# Nanobody substitutions against a DUF4351 domain-containing protein

The target is a bacterial DUF4351 domain-containing protein, possibly a single domain of it: MCSGTCEYQREAAWKHFVQWREKVRQIAWQESWLEGFREGWRNALLIVLEARGLLMDEQSRQRIAACSDLAQIERWLLKAVSVQSVQELFEP

The starting nanobody, numbered sequentially along the chain like the target: EVQLVESGGGLVQTGDSLRLSCAASGSLSSMYAIAWFRQAPGKQRELVARVMRGGGPDYADFAKVRFTISRDTAKQTVYLQMSSLRPEDTAVYYCAVIDSKNSYWGQGTQVTVSS

Co-folded model of the target and the binder:
């Protein structure tokens, strides 16, 4: 009987996990640099809003998380230093 | 839309230097990132060097000492200066940029380093 406690099974699973993790890291480094760059800019925006103590509702968080336009994220980041609410961020 | 054209590749010997050029059809100063990648036969594409908006250059570990990324904003051209070339540097080298919405890639230039 080998369910859940098989040493060979556990070793194989661990080896696959380590290999998968390394491949994901290399792919993210080499092929996903645009999305990593976007994520960094989104995170910078969230950090500024949090540092200013502005309340973040879930809809606003999702709107920022869904944005893939770096120029839009840059415009929001510039506003984030002066707005009085997160909703002002999204105004024209 | 930005078009990128790499040039300067070729067959060189171990220890040689080579400068790659990447001519851009648009303003490099409007880009959020500019980079060189390489892909050796049978291997995954890997970052060689990059410059991000507002920052200085970053390099992969293998490139830190031997390679230099630079740009000439008047000519809209990105360079990769490579020195002390080794057979392991044999690859197709790609120029890449990121604007506000997209990444753009050139077709690549072949660098072959013989022993």
């Amino acid at each position: 009987m080998c369910s859940g406690t098989c040493e060979y099974q556990r070793e194989a699973a661990w080896k696959h996990f380590v290999q998968w993790r390394e491949k994901v890291r290399q792919i993210a480094w080499q092929e996903s640099w645009l999305e990593g760059f976007r994520e960094g800019w989104r995170n910078a925006l969230l950090i500024v809003l949090e540092a200013r103590g502005l309340l973040m509702d879930e809809q606003s968080r999702q709107r920022i998380a869904a944005c893939s336009d770096l120029a839009q994220i840059e415009r929001w980041l510039l506003k984030a230093v002066s707005v009085q609410s997160v909703q002002e961020l999204f105004e024209p | 839309e930005v078009q990128l054209v790499e040039s300067g590749g070729g067959l060189v010997q171990t220890g040689d230097s080579l400068r790659l050029s990447c001519a851009a059809s648009g303003s490099l100063s409007s880009m959020y990132a500019i980079a060189w990648f390489r892909q050796a036969p049978g291997k995954q594409r890997e970052l060689v060097a990059r410059v991000m908006r507002g920052g200085g250059p970053d390099y992969a570990d293998f490139a830190k000492v031997r390679f230099t990324i630079s740009r000439d904003t008047a000519k809209q051209t990105v360079y990769l200066q490579m020195s002390s070339l080794r057979p392991e540097d044999t690859a197709v080298y790609y120029c890449a940029v990121i604007d506000s919405k997209n990444s753009y890639w050139g077709q690549g230039t072949q660098v072959t380093v013989s022993s």

All structures and outcomes here come from computational prediction and assessment of the modelled interface, and none is measured.

## I34A, R53E and S103L

Q: The first candidate changes each of the binder's CDR loops, with I34A in CDR1, R53E in CDR2 and S103L in CDR3. How does it compare with the starting design?

A: It shows a predicted loss, so the starting design remains the reference, the best design so far. In that design, I34 has no steady contact with the target, R53 forms a salt bridge with target E74, and S103 only grazes target L34. The candidate cannot be placed on the target with confidence. R53E is a natural suspect, since it brings a negative charge up to another negative charge, but simultaneous substitutions do not let us single it out.

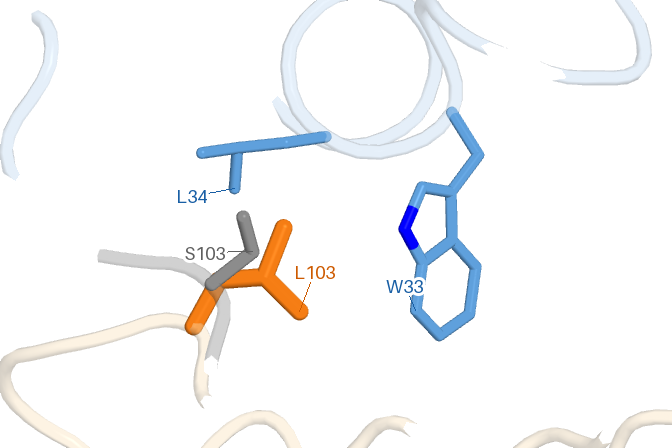
S103L near target W33 and L34, with the candidate laid onto the earlier pose, the old side chain in gray, the new one in orange and target residues in blue. Only one of the repeated predictions is pictured each time, with dashes for its possible hydrogen bonds; the description keeps to bonds found in a majority of the models.

## A35S

Q: What does A35S, which adds a hydroxyl group to a small side chain in the binder's CDR1, do to the design?

A: It brings a predicted gain and becomes the reference. Both alanine and serine pack against target W33, and the only other change is that binder K101 stops resting on target D69. The contacts do not explain the improvement. We can infer only that there is room for a small polar group beside this tryptophan.

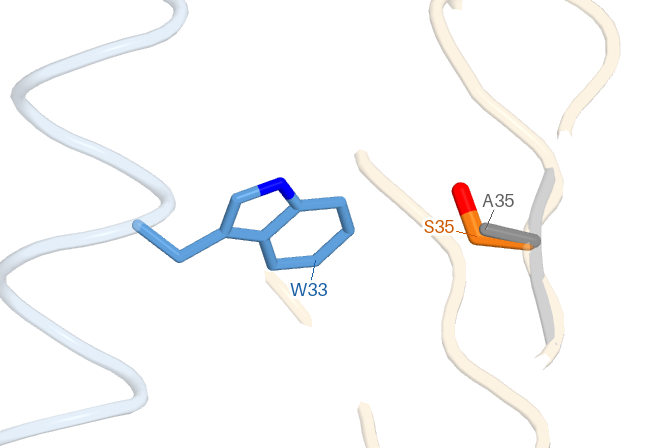
A35S beside target W33, with the old binder laid onto the new pose.

## Y32A

Q: How does the binder respond to Y32A in CDR1?

A: The predicted loss is large. Y32 lies against target F37, W41, L70 and E74, and also hydrogen bonds to E74. Tyrosine suits such a mixed surface, offering a ring to the hydrophobic residues and a hydroxyl to the acid. Alanine offers neither, and no reliable pose emerges, which suggests that Y32 is an anchor. The reference keeps it.

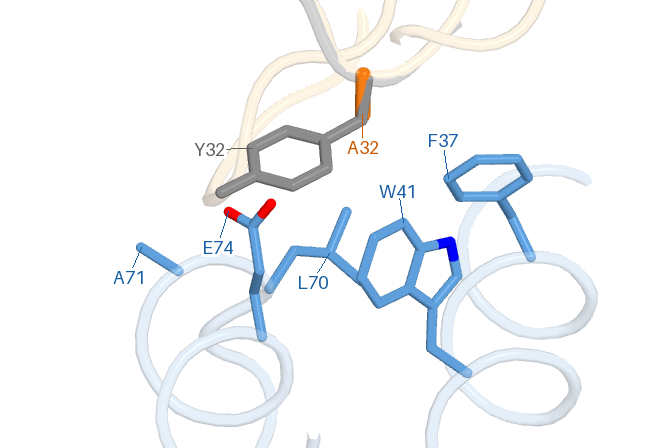
Y32A with target F37, W41, L70, A71 and E74, the candidate laid onto the earlier pose.

## M52E

Q: M52E exchanges a hydrophobic side chain in the binder's CDR2 for an acidic one. What follows?

A: The prediction is essentially unchanged, and the reference retains M52. Glutamate packs on target F37 as methionine does, plausibly through the carbon atoms that lead up to its charged tip. Binder framework residues Q39 and R45 also pick up hydrogen bonds to target Q26. Notice that extra hydrogen bonds in a model need not add up to a better design.

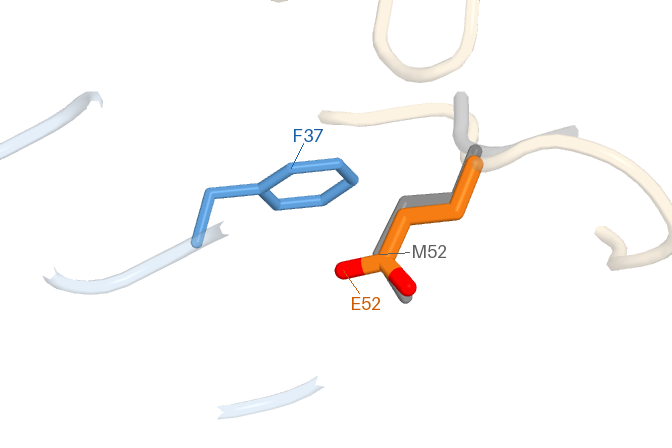
M52E next to target F37.

## K101E

Q: What happens when K101E reverses a charge in the binder's CDR3?

A: A large predicted loss results, and K101 stays. In the reference, K101 makes a backbone hydrogen bond to target R38, whereas the candidate has no dependable pose. One might expect glutamate to suit a nearby arginine, but that bond involves the backbone and is no salt bridge. Target D69, which K101 touches in the starting design, is also close, so repulsion between acids is a possible cause.

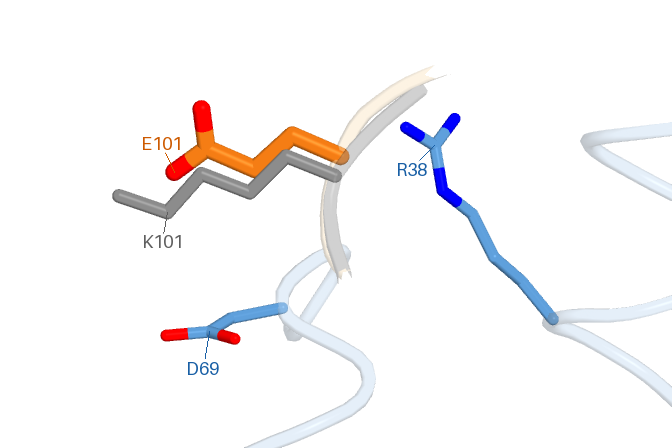
K101E with target R38 and D69.

## S100M

Q: Also in the binder's CDR3, S100M introduces a long, flexible side chain. How does this candidate fare?

A: It suffers a large predicted loss and is set aside. S100 forms a backbone-to-backbone hydrogen bond with target L70 and sits against target A71. Such a bond requires the main chains to approach closely, which probably leaves little space for a side chain. With methionine here, the model finds no convincing arrangement of the complex.

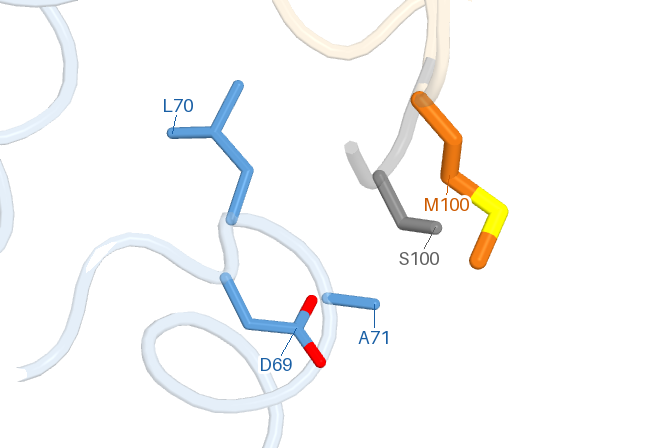
S100M with target D69, L70 and A71.

## S100V

Q: And what of S100V, which puts a shorter, branched side chain at the same binder position?

A: Again the predicted loss is large, and the reference keeps serine. The pose is uncertain, so neither the backbone bond to target L70 nor the contact with A71 can be confirmed. Valine is compact, but it branches right beside the backbone and lacks a hydroxyl. Together with methionine, it suggests that this spot needs something small, perhaps polar as well.

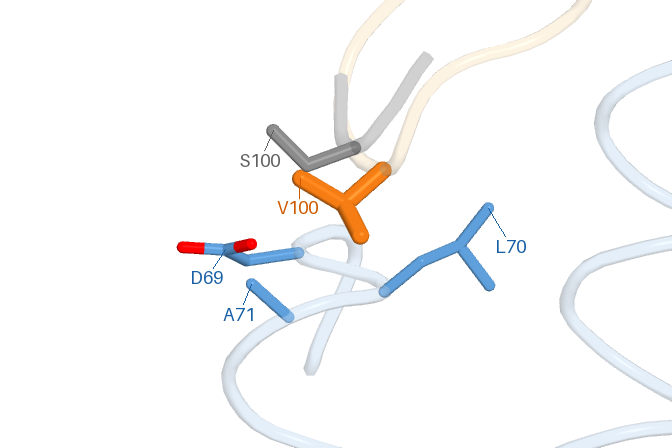
S100V with target D69, L70 and A71, the candidate laid onto the earlier pose.

## D99A

Q: D99A removes an acidic group from the binder's CDR3. Which way does the prediction move?

A: This is a predicted gain, and the reference now carries A35S and D99A. Residue 99 only brushes target L70, whether it is aspartate or alanine, but binder K101 regains its contact with target D69. Removing a negative charge may help the loop settle near that acidic residue. A position can evidently matter even when it hardly meets the target.

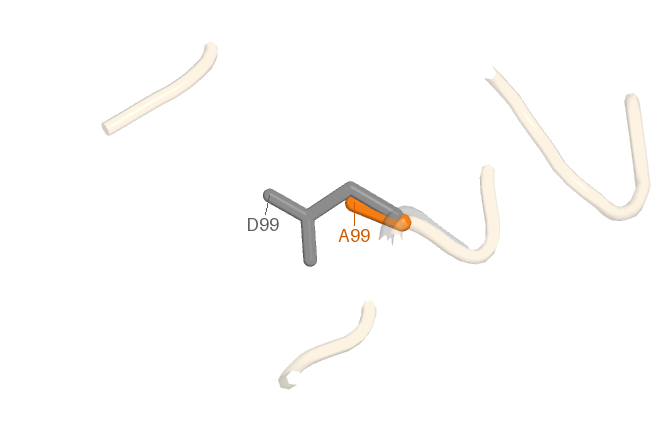
D99A, with no target residue close enough to be drawn.

## R53D

Q: What is the effect of R53D alone in the binder's CDR2?

A: The effect is a large predicted loss, so R53 is retained. Arginine reaches target E74 and pairs with its negative charge. Aspartate is much shorter and shares the charge of E74, and the candidate yields no trustworthy pose. This isolated substitution supports the importance of the salt bridge and agrees with the earlier candidate containing R53E.

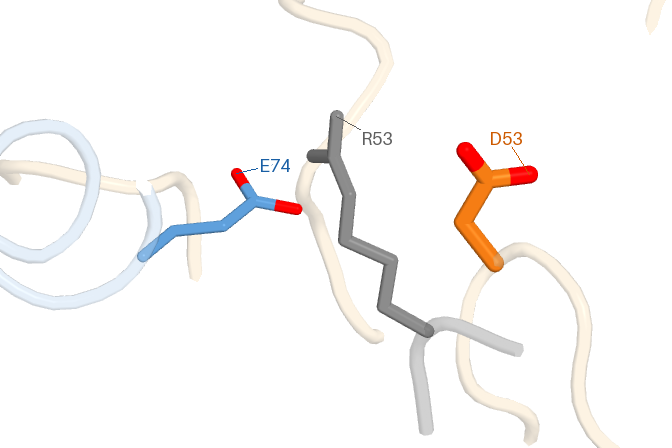
R53D near target E74, with the candidate laid onto the earlier pose.

## Y32F, A99V and S100R

Q: Suppose the binder takes Y32F in CDR1 along with A99V and S100R in CDR3. Where does that leave it?

A: It ends up with a large predicted loss and no well-defined pose, and none of the substitutions is kept. In the current reference, Y32 hydrogen bonds to target E74 and to the backbone of A71, and phenylalanine has no hydroxyl to offer. A99 has only a glancing contact with target L70, while arginine brings bulk to the close approach of S100 to L70 and A71. S100R fits the pattern of methionine and valine, but we cannot divide the blame or say how Y32F would do alone.

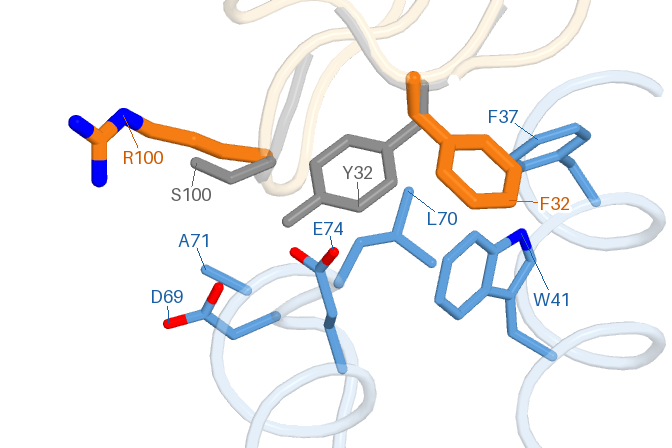
Y32F and S100R with target F37, W41, D69, L70, A71 and E74, the candidate laid onto the earlier pose.

## A33V, M52E and G54Y

Q: This candidate combines A33V in the binder's CDR1 with M52E and G54Y in CDR2. What does the combination do?

A: It earns a predicted gain, and all of its substitutions enter the reference. Binder A33 touches target F37, and valine extends that contact to target W33. G54 has no consistent partner, but tyrosine packs against target W41 and E74 and hydrogen bonds to E74. Meanwhile, E52 meets target F37 more lightly than methionine does.

Better coverage of the target's aromatic rings and another partner for E74 are plausible reasons for the gain. Still, no substitution can claim the credit individually, and M52E on its own makes no clear difference in the earlier candidate.

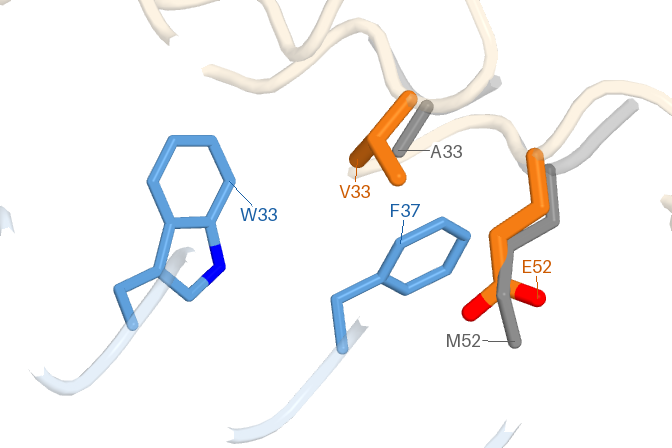
A33V and M52E with target W33 and F37.

## E52D

Q: E52D keeps the charge at binder position 52 and shortens the side chain by one carbon. What is the result?

A: The candidate takes a large predicted loss, and E52 stays. The light contact between glutamate and target F37 disappears with aspartate, and binder S35 no longer packs on target W33. Negative charge alone is apparently insufficient, and reach may matter too. These modest contact changes do not fully account for the size of the loss.

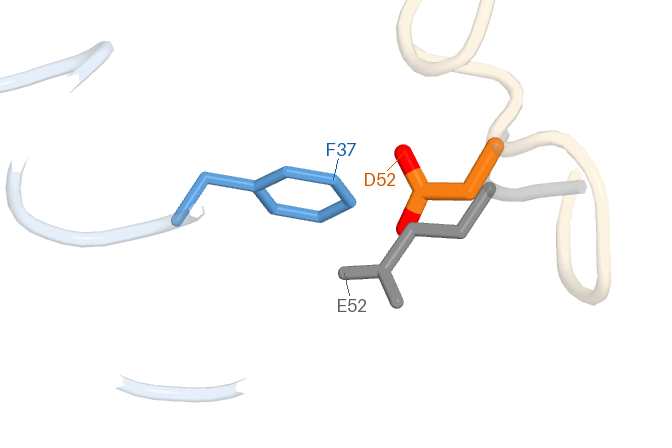
E52D near target F37.

## E52M

Q: How does the design respond when E52M restores the binder's original methionine?

A: A large loss is predicted, leaving the reference as it is. Methionine skims target F37 just as glutamate does, while binder Y32 gives up its packing on target F37 and gains a contact with A71. That shift in an anchor may contribute, though the cause is unclear.

Recall that methionine and glutamate perform about equally before A33V, G54Y and D99A are present. The preference at position 52 therefore seems to depend on the surrounding binder residues.

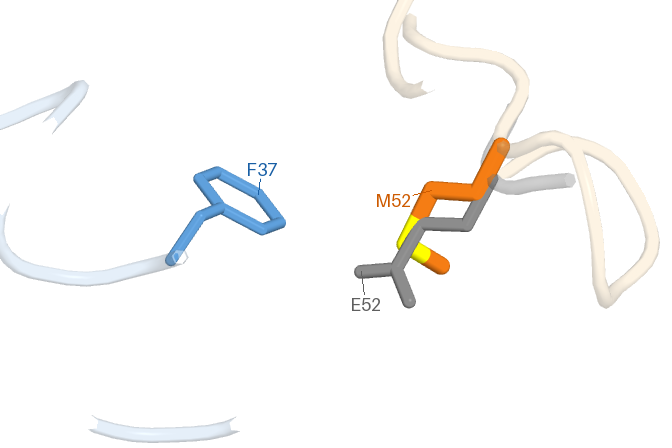
E52M beside target F37.

## I98V

Q: What comes of trimming one carbon from the binder's CDR3 with I98V?

A: The trim produces a predicted loss and is not carried forward. I98 spans target W33, L34 and F37, a hydrophobic patch on one face of a helix. Valine still meets W33 and F37 but misses L34, and binder V33 also loses its contact with target W33. Isoleucine probably fills this space more completely.

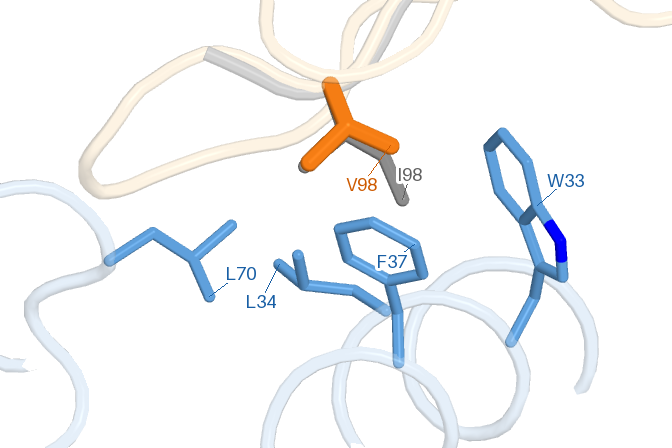
I98V with target W33, L34, F37 and L70.

## S35N

Q: S35N places an amide side chain in the binder's CDR1. How does it compare with serine?

A: Asparagine gives a predicted loss, so serine remains. Both pack against target W33, and the contacts offer no explanation. The larger amide may be harder to accommodate beside the ring. Since serine does better than both alanine and asparagine, the position may favor a side chain that is polar but very small.

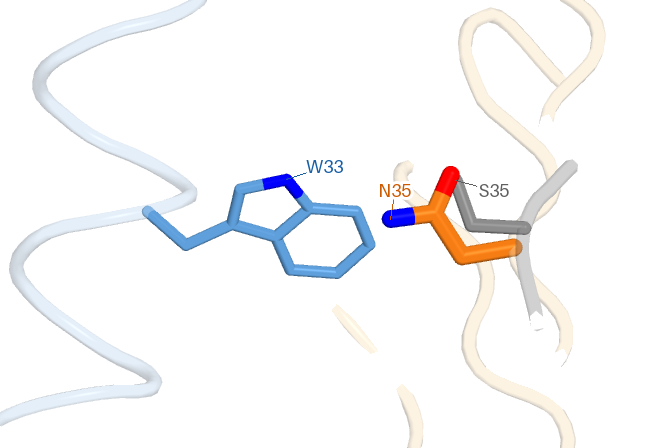
S35N against target W33.

## V33L

Q: What does lengthening a hydrophobic side chain in the binder's CDR1 with V33L do?

A: A predicted gain makes this candidate the reference. Leucine packs on target W33 and F37, the same partners as valine, while binder S35 slips to a marginal contact with W33. With no new partner at position 33, the reason has to be inferred: the longer side chain may fit more snugly against these rings.

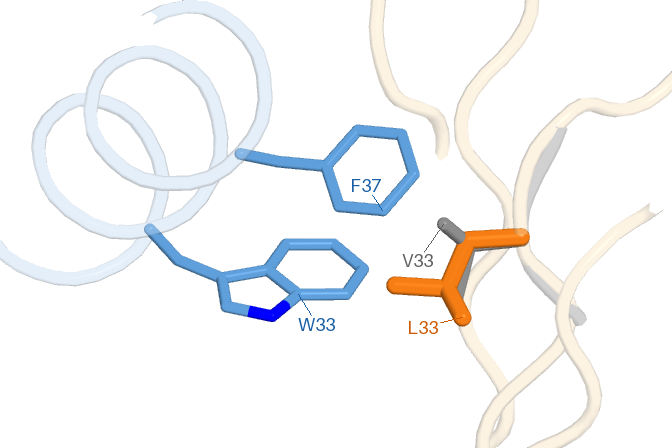
V33L with target W33 and F37.

## S35A, E52A and I98L

Q: How does the binder do with S35A in CDR1, E52A in CDR2 and I98L in CDR3 together?

A: The set incurs a large predicted loss and is dropped. Position 35 grazes target W33 either way. E52 packs on target F37 in this reference, and alanine fails to hold that contact. Leucine at 98 keeps target L34 and F37 but trades W33 for L70, and binder S103 loses its packing on target L34.

The outcome agrees with earlier preferences for S35, E52 and I98, although their separate shares are unknown. The contacts also show that leucine and isoleucine, despite their equal size, can reach different partners.

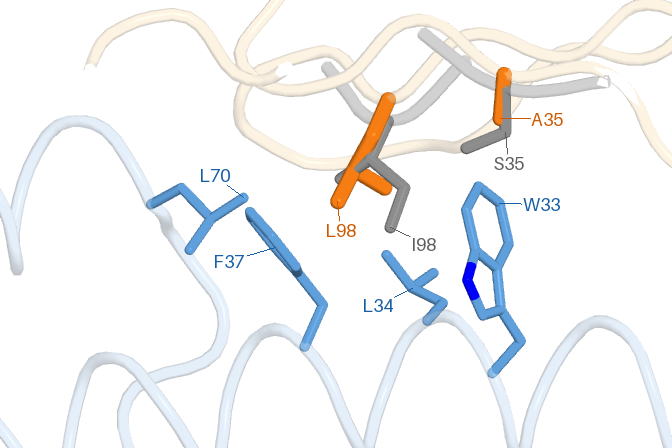
I98L and S35A with target W33, L34, F37 and L70.

## Y32K

Q: Y32K puts a positive charge in the binder's CDR1. What does the prediction say?

A: It points to a large loss, and Y32 is kept. Lysine could in principle pair with target E74, the acid to which tyrosine hydrogen bonds, yet the candidate settles into no credible pose. Like alanine, it lacks a broad ring to lay against target F37, W41 and L70. A complementary charge seems unable to replace that packing.

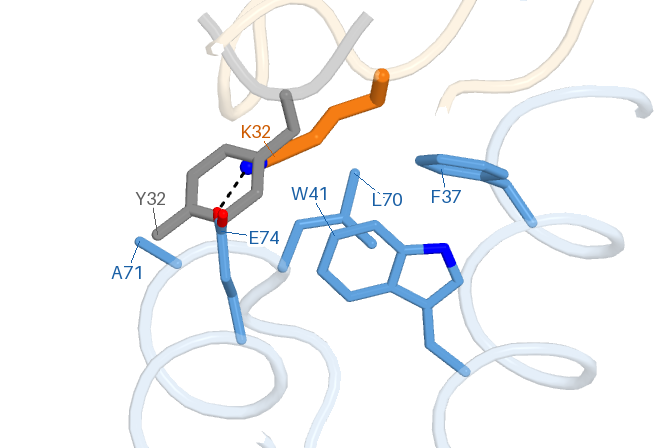
Y32K with target F37, W41, L70, A71 and E74.

## The resulting design

The best design overall is the V33L candidate, which differs from the start by A33L, A35S, M52E, G54Y and D99A. It shows a large predicted gain over the starting nanobody, and its interface is modelled with confidence.

Its sequence is: EVQLVESGGGLVQTGDSLRLSCAASGSLSSMYLISWFRQAPGKQRELVARVERYGGPDYADFAKVRFTISRDTAKQTVYLQMSSLRPEDTAVYYCAVIASKNSYWGQGTQVTVSS

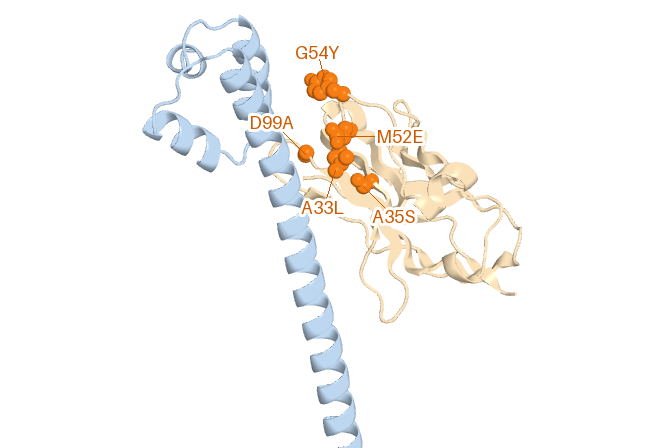
The whole final complex, with the target in pale blue, the binder in pale orange and the side chains that differ from the start as orange spheres.

## What this target wants from a binder

The predictions favor close hydrophobic packing along the target's helical surface at W29, W33, L34 and F37. Binder L33 and I98 do this better than valine at either position. Binder F37, R45, A96, S103 and W105 add supporting contacts, though their individual importance is not established.

Around target W41 and E74, the predictions favor aromatic rings with hydrogen bond donors, plus a positive charge. Binder Y32 appears to be the anchor and R53 supplies the salt bridge. Y54 adds packing and a hydrogen bond, although it is never assessed alone.

Near target D69, L70 and A71, the modelled binder does best with a small serine at 100, lysine at 101 and alanine in place of aspartate at 99. Serine is preferred at binder position 35, and glutamate at 52 once the other retained substitutions are present.

The predictions argue against removing the ring at binder position 32, placing acids at 53 or 101, enlarging the side chains at 35 or 100, and shortening those at 52 or 98.